# Fitting an antibody to the loops of a DUF6970 domain

How does an antibody grip a surface made mostly of loops? The site considered here, on a DUF6970 domain-containing protein from Dokdonella sp., mixes glycines, nonpolar side chains and charges of both signs. A binder must repay the cost of stripping water from these groups through close packing and well-placed polar partners. All structures and binding outcomes here come from computed models of the complex, not from measurement.

Target: MKPAMTLATLFAAILAGPSACATNRPMQAEWVAQMIARFEAEPVANPPRRILRYRYRDQFVYYVPPSCCDQPSTLYDAKGKVLCAPDGGLTGRGDGRCTDFREKRSNESLVWSDVRKR

Starting antibody Fv: VH: QVQLVQSGAEVKKPGSSVKVSCKASGYTFFFYFLHWVRQAPGQGLEWMGWINQFFGAVQYNEKFKGRVTITADKSTSTAYMELSSLRSEDTAVYYCAREYKRSLYWGQGTTVTVSS VL: DIQMTQSPSSLSASVGDRVTITCKASQNIYNRLAWYQQKPGKAPKSLISSTSNLQSGVPSRFSGSGSGTDFTLTISSLQPEDFATYFCQQAYFPPLTFGQGTKVEIK

Structure prediction before any mutation:
């Protein structure tokens, strides 16, 4: 599946930046691009949504922080399958399956953050 | 205002499957985990699992390993729980519940009776 | 799995009585404990979260206390509508587990 279709419609005015072409996001899994598009279709959250990537348990993982205090976070493997909720939610500690995530993660990088103003 | 409305009672034979629905209204469906909990006659409450409806992320109680499937349809604000390979011990009231204020707020329950 | 043990399993009380129900966790759950009320044929109703946080619309005669492994639900002056079964639930680590319930009956 190629992101090329987004490029055609995504000549979108430079006003919003080059989001139409998704510049400098080669190698992004399609499921990550779909998640970003979903967030961008929603009103800007407070705090703004973001997606981070880490190395954890010998693989790359994607971390989506909760947008609000009682909501859970989600940690995904590289194929977009949920590994755990490392924090947030009813427990405040996510689902308890990744309690060492904060201590054992490394190689943090920002995949995307919502830069729209409210 | 906030409502979780579940599908009606079901009578099932051992070995079959049941799929219970839970329609949410009055809040933003995918902002809060939705849980499934059951209660057998004369027994306590037993947590079956939860779903993060935004991406369909689930976690199950391993007691039900391989028999429970929790799903959601965001377009209809409806969650589903399917329990397969039913046994007489699965006779229970099945509840969906949403997270709110670090607690659970419950649907009305769905009675599932498994008998031969 | 974290086991939740309630006591007593049942009790008889009169309107106006002070009622105390205890809940013990098999391991430290910090303050991650909720209380629910259930009447026959009805779904559980949320009373208290995080040990002591009273939920909206719940009368102030209900209170919760404790920490770690030992928790208490107190009804300061029992009313006719309070005759029900009460459940504690740990909200710390999956599978989320409930106490076996305490039935509060009219004396």
């Amino acid at each position: 599946m190629k992101p090329a279709m987004t490029l055609a419609t995504l000549f979108a005015a430079i006003l919003a930046g080059p989001s139409a072409c998704a510049t400098n996001r080669p190698m992004q899994a399609e499921w990550v691009a779909q998640m970003i598009a979903r967030f961008e279709a929603e009103p800007v959250a407070n705090p703004p949504r973001r997606i981070l990537r880490y190395r954890y348990r010998d693989q790359f993982v994607y971390y989506v922080p909760p947008s609000c205090c009682d909501q859970p976070s989600t940690l995904y493997d590289a194929k977009g399958k949920v590994l755990c909720a490392p924090d947030g939610g009813l427990t405040g500690r996510g689902d308890g399956r990744c309690t060492d995530f904060r201590e054992k993660r490394s190689n943090e990088s920002l995949v995307w953050s919502d830069v729209r103003k409210r | 205002q906030v409502q979780l409305v579940q599908s009606g009672a079901e009578v099932k034979k051992p070995g079959s499957s049941v799929k219970v629905s839970c329609k949410a209204s009055g809040y933003t469906f995918f902002f809060y985990f939705l849980h499934w909990v059951r209660q057998a006659p004369g027994q306590g409450l037993e947590w079956m699992g939860w779903i993060n409806q935004f991406f369909g992320a689930v976690q199950y109680n391993e007691k039900f390993k391989g028999r429970v499937t929790i799903t959601a349809d965001k377009s209809t604000s409806t969650a589903y729980m399917e329990l397969s390979s039913l046994r007489s011990e699965d006779t229970a009231v099945y509840y969906c519940a949403r997270e709110y204020k670090r607690s659970l707020y419950w649907g009305q329950g769905t009675t599932v009776t498994v008998s031969s | 799995d974290i086991q939740m043990t309630q006591s007593p399993s049942s009790l008889s009380a009169s309107v106006g009585d002070r009622v105390t129900i205890t809940c013990k966790a098999s391991q430290n759950i910090y303050n991650r404990l909720a209380w629910y009320q259930q009447k026959p044929g009805k779904a559980p109703k949320s009373l208290i979260s995080s040990t002591s946080n009273l939920q909206s619309g719940v009368p102030s005669r209900f209170s919760g206390s404790g920490s770690g492994t030992d928790f208490t639900l107190t009804i300061s002056s029992l009313q006719p509508e309070d005759f029900a079964t009460y459940f504690c639930q740990q909200a710390y680590f999956p599978p989320l587990t409930f106490g076996q319930g305490t039935k509060v009956e009219i004396k």

Residues are numbered sequentially along each chain. Each variant is made from, and compared with, the best design so far, called the parent.

## Variant 1

Light-chain Arg32 packs against target Thr91 and hydrogen-bonds to its backbone. Is the antibody predicted to bind better with R32W?

Prediction: No, worse. The model cannot place the variant confidently. Tryptophan's rigid ring probably cannot reproduce arginine's flexible reach to the backbone.

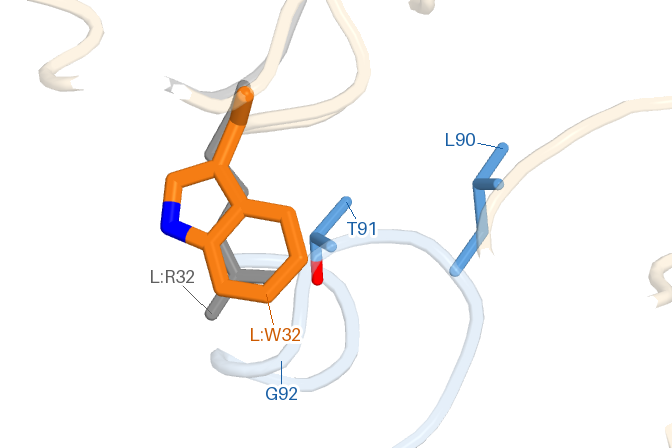
Light-chain R32W near target Leu90, Thr91 and Gly92, with the old side chain gray, the new one orange and target residues blue. Dashes in these pictures mark polar contacts in a single prediction; the discussion ignores those that don't recur across predictions.

## Variant 2

Heavy-chain Leu104 rests against target Leu90. How does the L104G variant stack up against the parent on predicted binding?

Prediction: Behind it. No reliable pose emerges. Glycine removes a nonpolar partner for Leu90 and may also loosen the CDR-H3 loop.

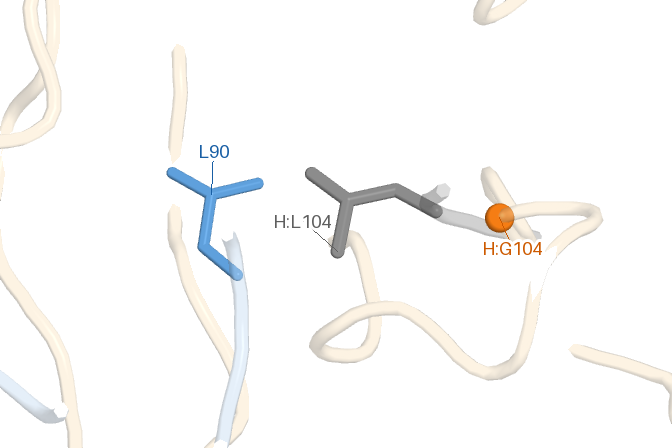
Heavy-chain L104G beside target Leu90.

## Variant 3

Heavy-chain Arg102 forms a salt bridge with target Asp70, and light-chain Ala91 contacts target Leu90. True or false: the heavy-chain R102S/light-chain A91W variant is expected to bind less tightly than the parent.

Prediction: True, it binds less tightly. Its placement is uncertain. Serine cannot form the salt bridge and tryptophan may crowd Leu90, so either could be responsible.

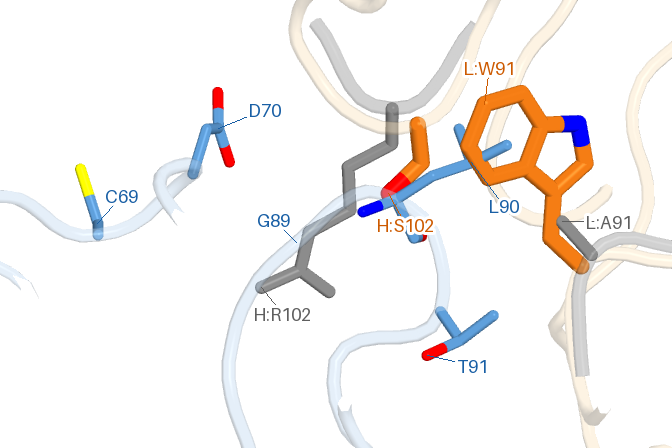
Heavy-chain R102S/light-chain A91W near target Asp70 and Leu90, laid onto the parent's pose.

## Variant 4

Light-chain R32L replaces the arginine that touches target Thr91 and bonds to its backbone. Does this favour or disfavour modelled binding?

Prediction: It disfavours binding. The complex has no trustworthy pose. Leucine can pack but has no side-chain donor, which suggests that nonpolar contact alone is insufficient here.

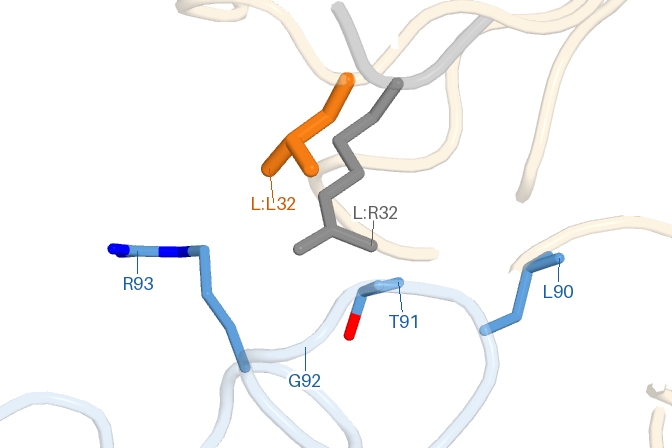
Light-chain R32L near target Leu90, Thr91, Gly92 and Arg93.

## Variant 5

Light-chain R32Q/A91I changes the partners of target Thr91 and Leu90, respectively. Suppose we need predicted binding at least as good as the parent's. Does this variant clear that bar?

Prediction: No, it falls short. Its contacts cannot be assigned with confidence. Glutamine donates hydrogen bonds but is shorter than arginine and uncharged, while isoleucine may be too bulky. Their effects are not separable.

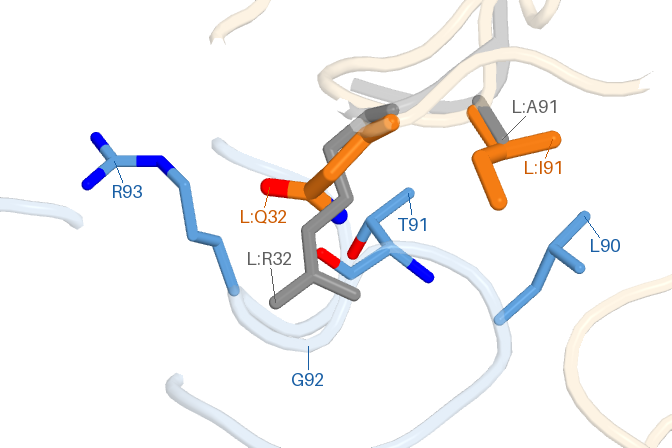
Light-chain R32Q/A91I near target Leu90 and Thr91, laid onto the parent's pose.

## Variant 6

Heavy-chain Arg102 pairs with target Asp70. Does R102D hurt predicted binding?

Prediction: Yes, it hurts binding. The model settles on no dependable arrangement. An attraction probably becomes a repulsion between carboxylates. Like variant 3, this is consistent with Asp70 needing a positive partner.

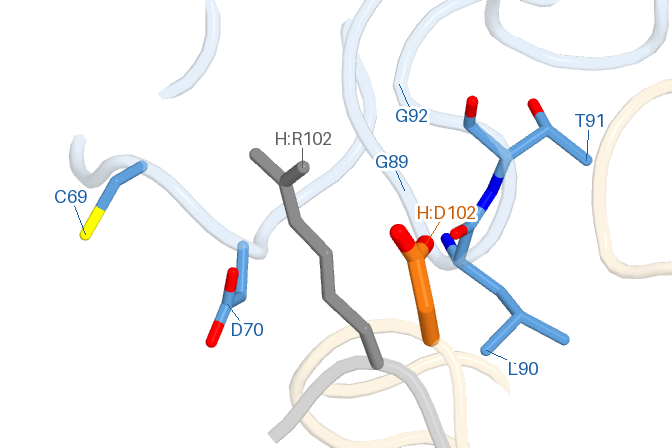
Heavy-chain R102D near target Cys69 and Asp70, laid onto the parent's pose.

## Variant 7

Heavy-chain Phe33 lies against target Pro72, and light-chain Phe93 against target Gly96. Is binding expected to improve with heavy-chain F33N/light-chain F93Y?

Prediction: No, it worsens. The docking is uncertain. Aromatic rings stack well on proline, so losing Phe33 is a plausible cause, although the hydroxyl added at light-chain position 93 could also matter.

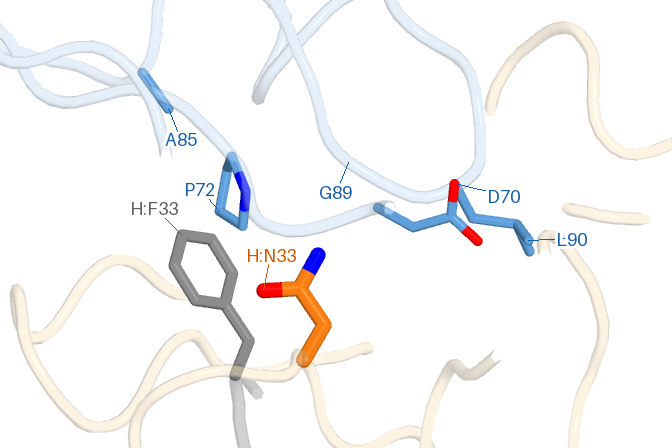
Heavy-chain F33N near target Pro72, Ala85 and Gly89.

## Variant 8

Heavy-chain Gln59 grazes target Asp95 and Arg97. Heavy-chain Glu99 packs against target Leu90 and hydrogen-bonds to its backbone. Where does Q59K/E99D stand against the parent on predicted binding?

Prediction: Ahead of it, and it becomes the parent. Lys59 makes no lasting target contact. Asp99 keeps both interactions with Leu90 and adds packing on target Gly89.

The pose shifts. Heavy-chain Tyr32 gains a hydrogen bond to target Gln71, heavy-chain Ala57 meets target Arg97, and the light-chain Tyr92 backbone bonds to target Arg93. Packing is lost between heavy-chain Phe55 and target Tyr76, heavy-chain Leu104 and Leu90, and light-chain Arg32 and target Thr91. The shorter acid may let the loop sit closer, but neither mutation can be credited alone.

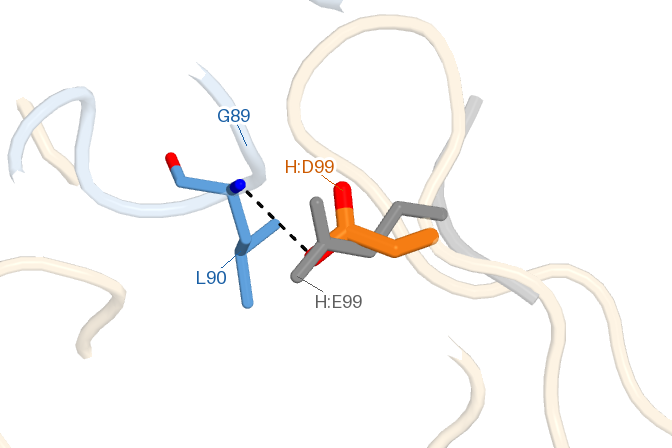
Heavy-chain E99D near target Gly89 and Leu90, with the old binder laid onto the new pose.

## Variant 9

Heavy-chain Phe33 now contacts target Pro72, Gly94 and Asp95, while heavy-chain Ser103 just brushes target Leu90. True or false: F33Y/S103M is predicted to bind less tightly than the parent.

Prediction: True, and by a wide margin. No credible pose is found. The ring's surroundings may leave no room for a hydroxyl, or methionine may crowd CDR-H3.

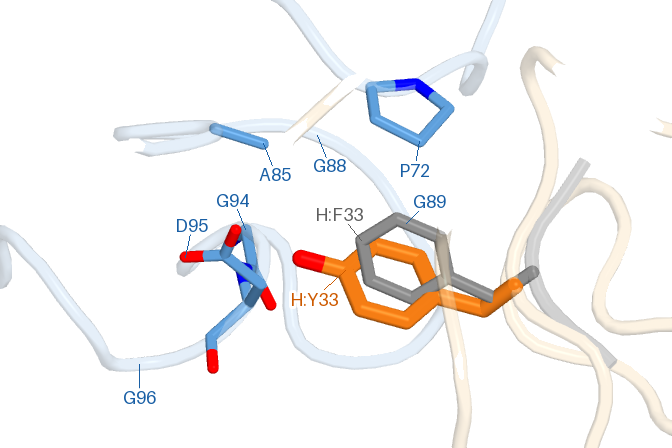
Heavy-chain F33Y near target Pro72, Gly94 and Asp95, laid onto the parent's pose.

## Variant 10

Heavy-chain Lys101 makes only glancing contact with target Asp70. Does K101R favour or disfavour modelled binding?

Prediction: It does neither, so the parent stays. Arginine is just as loosely engaged with Asp70. Exchanging positive side chains at the edge of the contact appears to matter little.

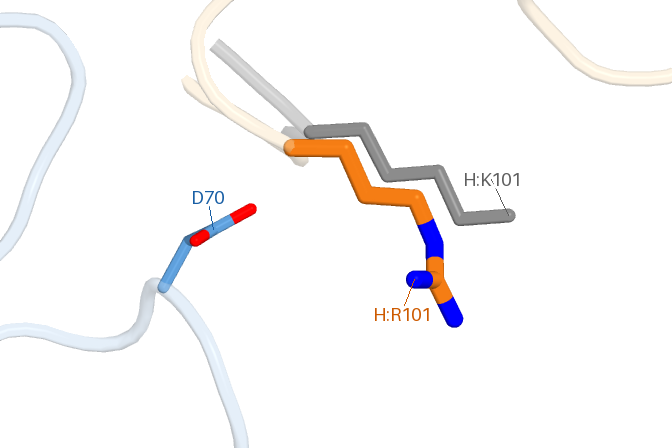
Heavy-chain K101R beside target Asp70.

## Variant 11

Light-chain Tyr92 packs against target Arg93 and hydrogen-bonds to it through both side chain and backbone. Is Y92D predicted to be at least as good as the parent?

Prediction: Yes, it roughly matches it, but is not carried forward. Asp92 keeps the backbone bond and forms a salt bridge with Arg93. However, the ring's packing is gone, and light-chain Arg32 now sits near the like-charged Arg93 and loses its bond to the target Thr91 backbone. These costs may cancel the gain.

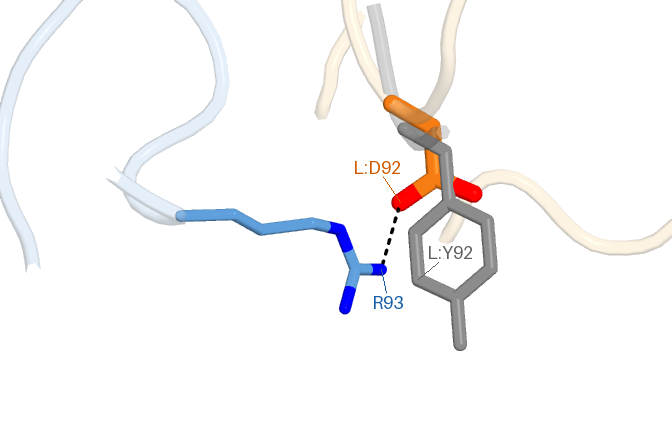
Light-chain Y92D beside target Arg93.

## Variant 12

Heavy-chain Asn52 scarcely reaches target Ala85 and Asp95. Does N52L hurt predicted binding?

Prediction: No, it helps greatly, and this variant becomes the parent. Leu52 packs against target Pro72. In the heavy chain, Phe33 gains contact with target Gly89, and Phe55 with Pro72 and Ala85. Meanwhile heavy-chain Tyr32 loses its bond to target Gln71, and heavy-chain Trp50 and Ala57 lose packing on target Thr91 and Arg97, respectively.

Leucine probably completes a hydrophobic cluster around the proline, where an underused amide was costly to bury.

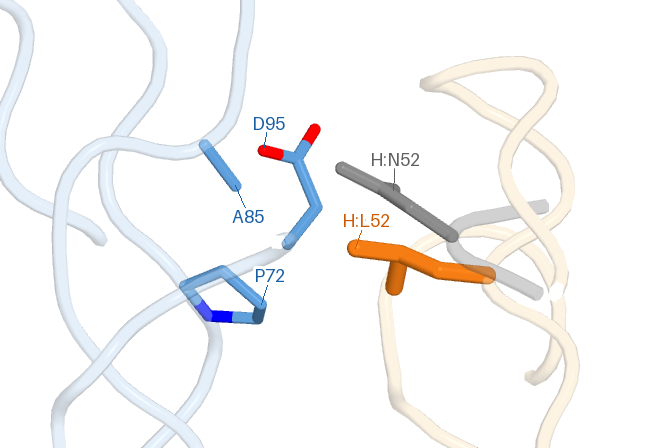
Heavy-chain N52L near target Pro72, Ala85 and Asp95.

## Variant 13

Heavy-chain Phe55 covers target Pro72, Thr74, Val82, Cys84 and Ala85, and its backbone bonds to target Arg97. Heavy-chain Asp99 packs on target Gly89 and Leu90 and bonds to the latter's backbone. Is the antibody expected to bind better with F55L/D99I?

Prediction: No, worse. Leu55 touches only target Val82, Ala85 and Asp95, without the Arg97 bond. Ile99 keeps the packing and reaches target Asp70, but loses the backbone bond. Heavy-chain Phe31 and Phe54 also part from target Gln71 and Val82, respectively. The lost hydrogen bonds may explain the decline, though neither mutation is isolated.

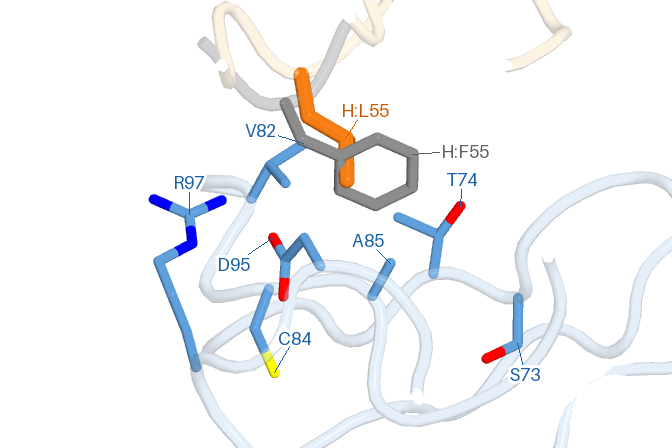
Heavy-chain F55L near target Val82, Ala85, Asp95 and Arg97.

## Variant 14

In this parent, heavy-chain Leu104 packs on target Leu90, which light-chain Gln89 only skims. How does heavy-chain L104M/light-chain Q89S compare on predicted binding?

Prediction: Roughly level, and the parent is kept. Met104 preserves the packing, while Ser89 has no stable target contact. Together with variant 2, this suggests that position 104 needs nonpolar bulk but tolerates another shape.

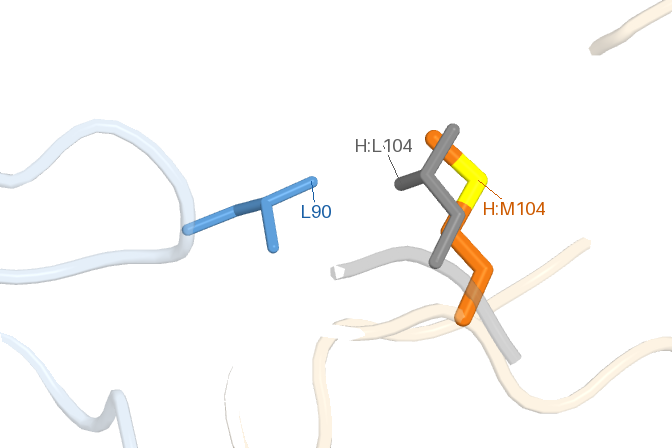
Heavy-chain L104M beside target Leu90.

## Variant 15

Heavy-chain Phe31 rests on target Gln71, and heavy-chain Phe55 spans the patch that includes target Pro72, Val82 and Cys84. True or false: F31R/F55T is expected to bind less tightly than the parent.

Prediction: False; it binds more tightly and becomes the parent. Arg31 keeps the Gln71 contact and hydrogen-bonds to target Thr74. Thr55 packs on target Cys84 and Asp95, hydrogen-bonds to Asp95, and retains the backbone bond to target Arg97.

In the heavy chain, Phe54 gains packing on Thr74, Gly56 and Ala57 engage Arg97, and Lys101 loses a backbone bond to target Asp70. New hydrogen bonds plausibly outweigh the lost aromatic surface, but the credit belongs to the pair.

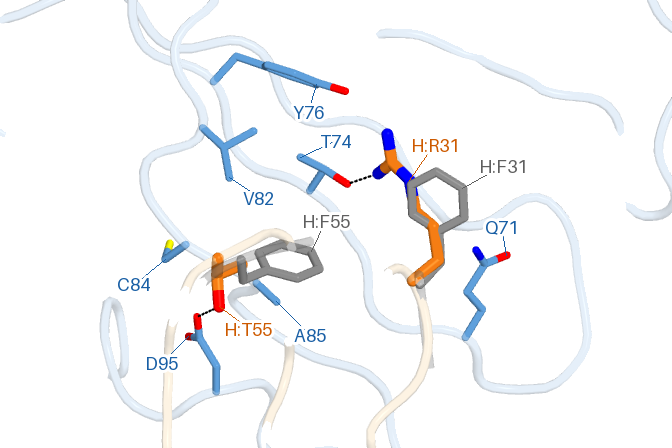
Heavy-chain F31R/F55T near target Gln71, Thr74, Cys84 and Asp95.

## Variant 16

Heavy-chain Tyr32 packs on target Gln71, and heavy-chain Trp50 on target Asp95. Does Y32H/W50L favour or disfavour modelled binding?

Prediction: It disfavours binding. His32 still meets Gln71, but Leu50 makes no consistent target contact. Light-chain Leu96 gains packing on target Leu90, yet the heavy chain loses Arg31's bond to target Thr74, Thr55's packing on Asp95 and Gly56's bond to target Arg97. Trp50 may brace this region, although histidine could share the blame.

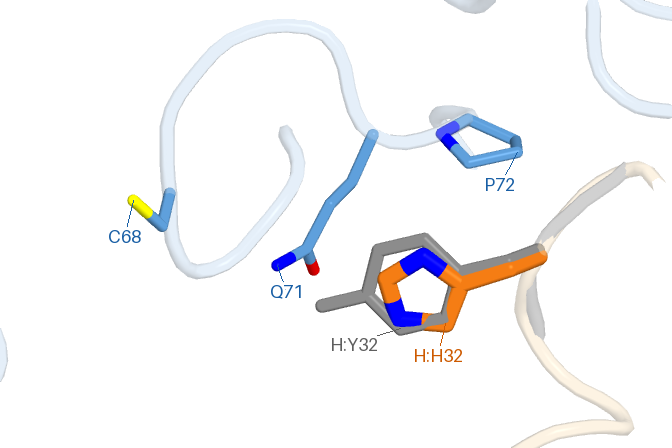
Heavy-chain Y32H near target Cys68, Gln71 and Pro72.

## Variant 17

Heavy-chain Lys101 now lies against target Cys69, and light-chain Ala91 against target Leu90. Does heavy-chain K101R/light-chain A91T at least equal the parent in predicted binding?

Prediction: Yes, it about matches it, and the parent stays. Arg101 trades the Cys69 contact for a backbone bond to target Asp70, and Thr91 still packs on Leu90. Heavy-chain Arg102 gains a bond to the target Gly89 backbone but loses packing on Asp70, and heavy-chain Thr55 loses packing on target Asp95. The exchanges seem to balance.

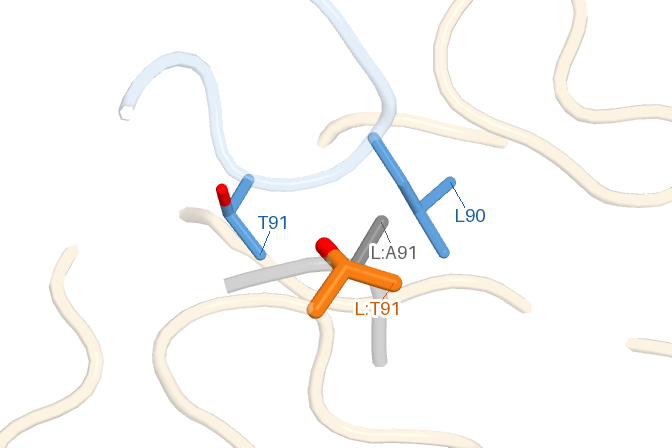
Light-chain A91T near target Leu90 and Thr91.

## The resulting design

The best design is variant 15, carrying heavy-chain F31R/N52L/F55T/Q59K/E99D and an unchanged light chain. It is predicted to bind far better than the start, with a confidently modelled interface.

Final sequence: VH: QVQLVQSGAEVKKPGSSVKVSCKASGYTFFRYFLHWVRQAPGQGLEWMGWILQFTGAVKYNEKFKGRVTITADKSTSTAYMELSSLRSEDTAVYYCARDYKRSLYWGQGTTVTVSS VL: DIQMTQSPSSLSASVGDRVTITCKASQNIYNRLAWYQQKPGKAPKSLISSTSNLQSGVPSRFSGSGSGTDFTLTISSLQPEDFATYFCQQAYFPPLTFGQGTKVEIK

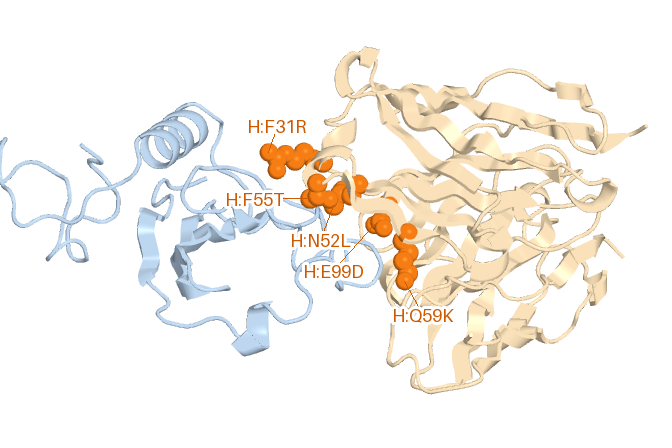
The final complex, with the target pale blue, the binder pale orange and side chains that differ from the start as orange spheres.

## What this target wants

The predictions favour nonpolar packing around target Pro72 and Leu90. Heavy-chain Phe33 and Leu52 cover the proline, and leucine at 52 is the clearest single gain. Leu90 is met by leucine or methionine at heavy-chain 104 and by a small residue, alanine or threonine, at light-chain 91.

Around these patches, they favour well-placed polar partners: light-chain Arg32 for the target Leu90 and Thr91 backbone, heavy-chain Arg102 for target Asp70, and heavy-chain Asp99 for the Leu90 backbone. Heavy-chain Arg31 bonds to target Thr74, while heavy-chain Thr55 and Trp50 engage target Asp95 and the neighbouring CDR-H2 backbone holds target Arg97. Support for Asp99, Arg31, Thr55 and Trp50 comes from paired mutations. Heavy-chain 101 accepts lysine or arginine, and light-chain 92 tyrosine or aspartate.

The models argue against replacing light-chain Arg32 with a hydrophobic residue, putting an acid at heavy-chain 102, or cutting heavy-chain 104 down to glycine. With less certainty, they also discourage changing heavy-chain Phe33, shrinking heavy-chain Trp50, making heavy-chain 99 nonpolar, and placing a large side chain at light-chain 91.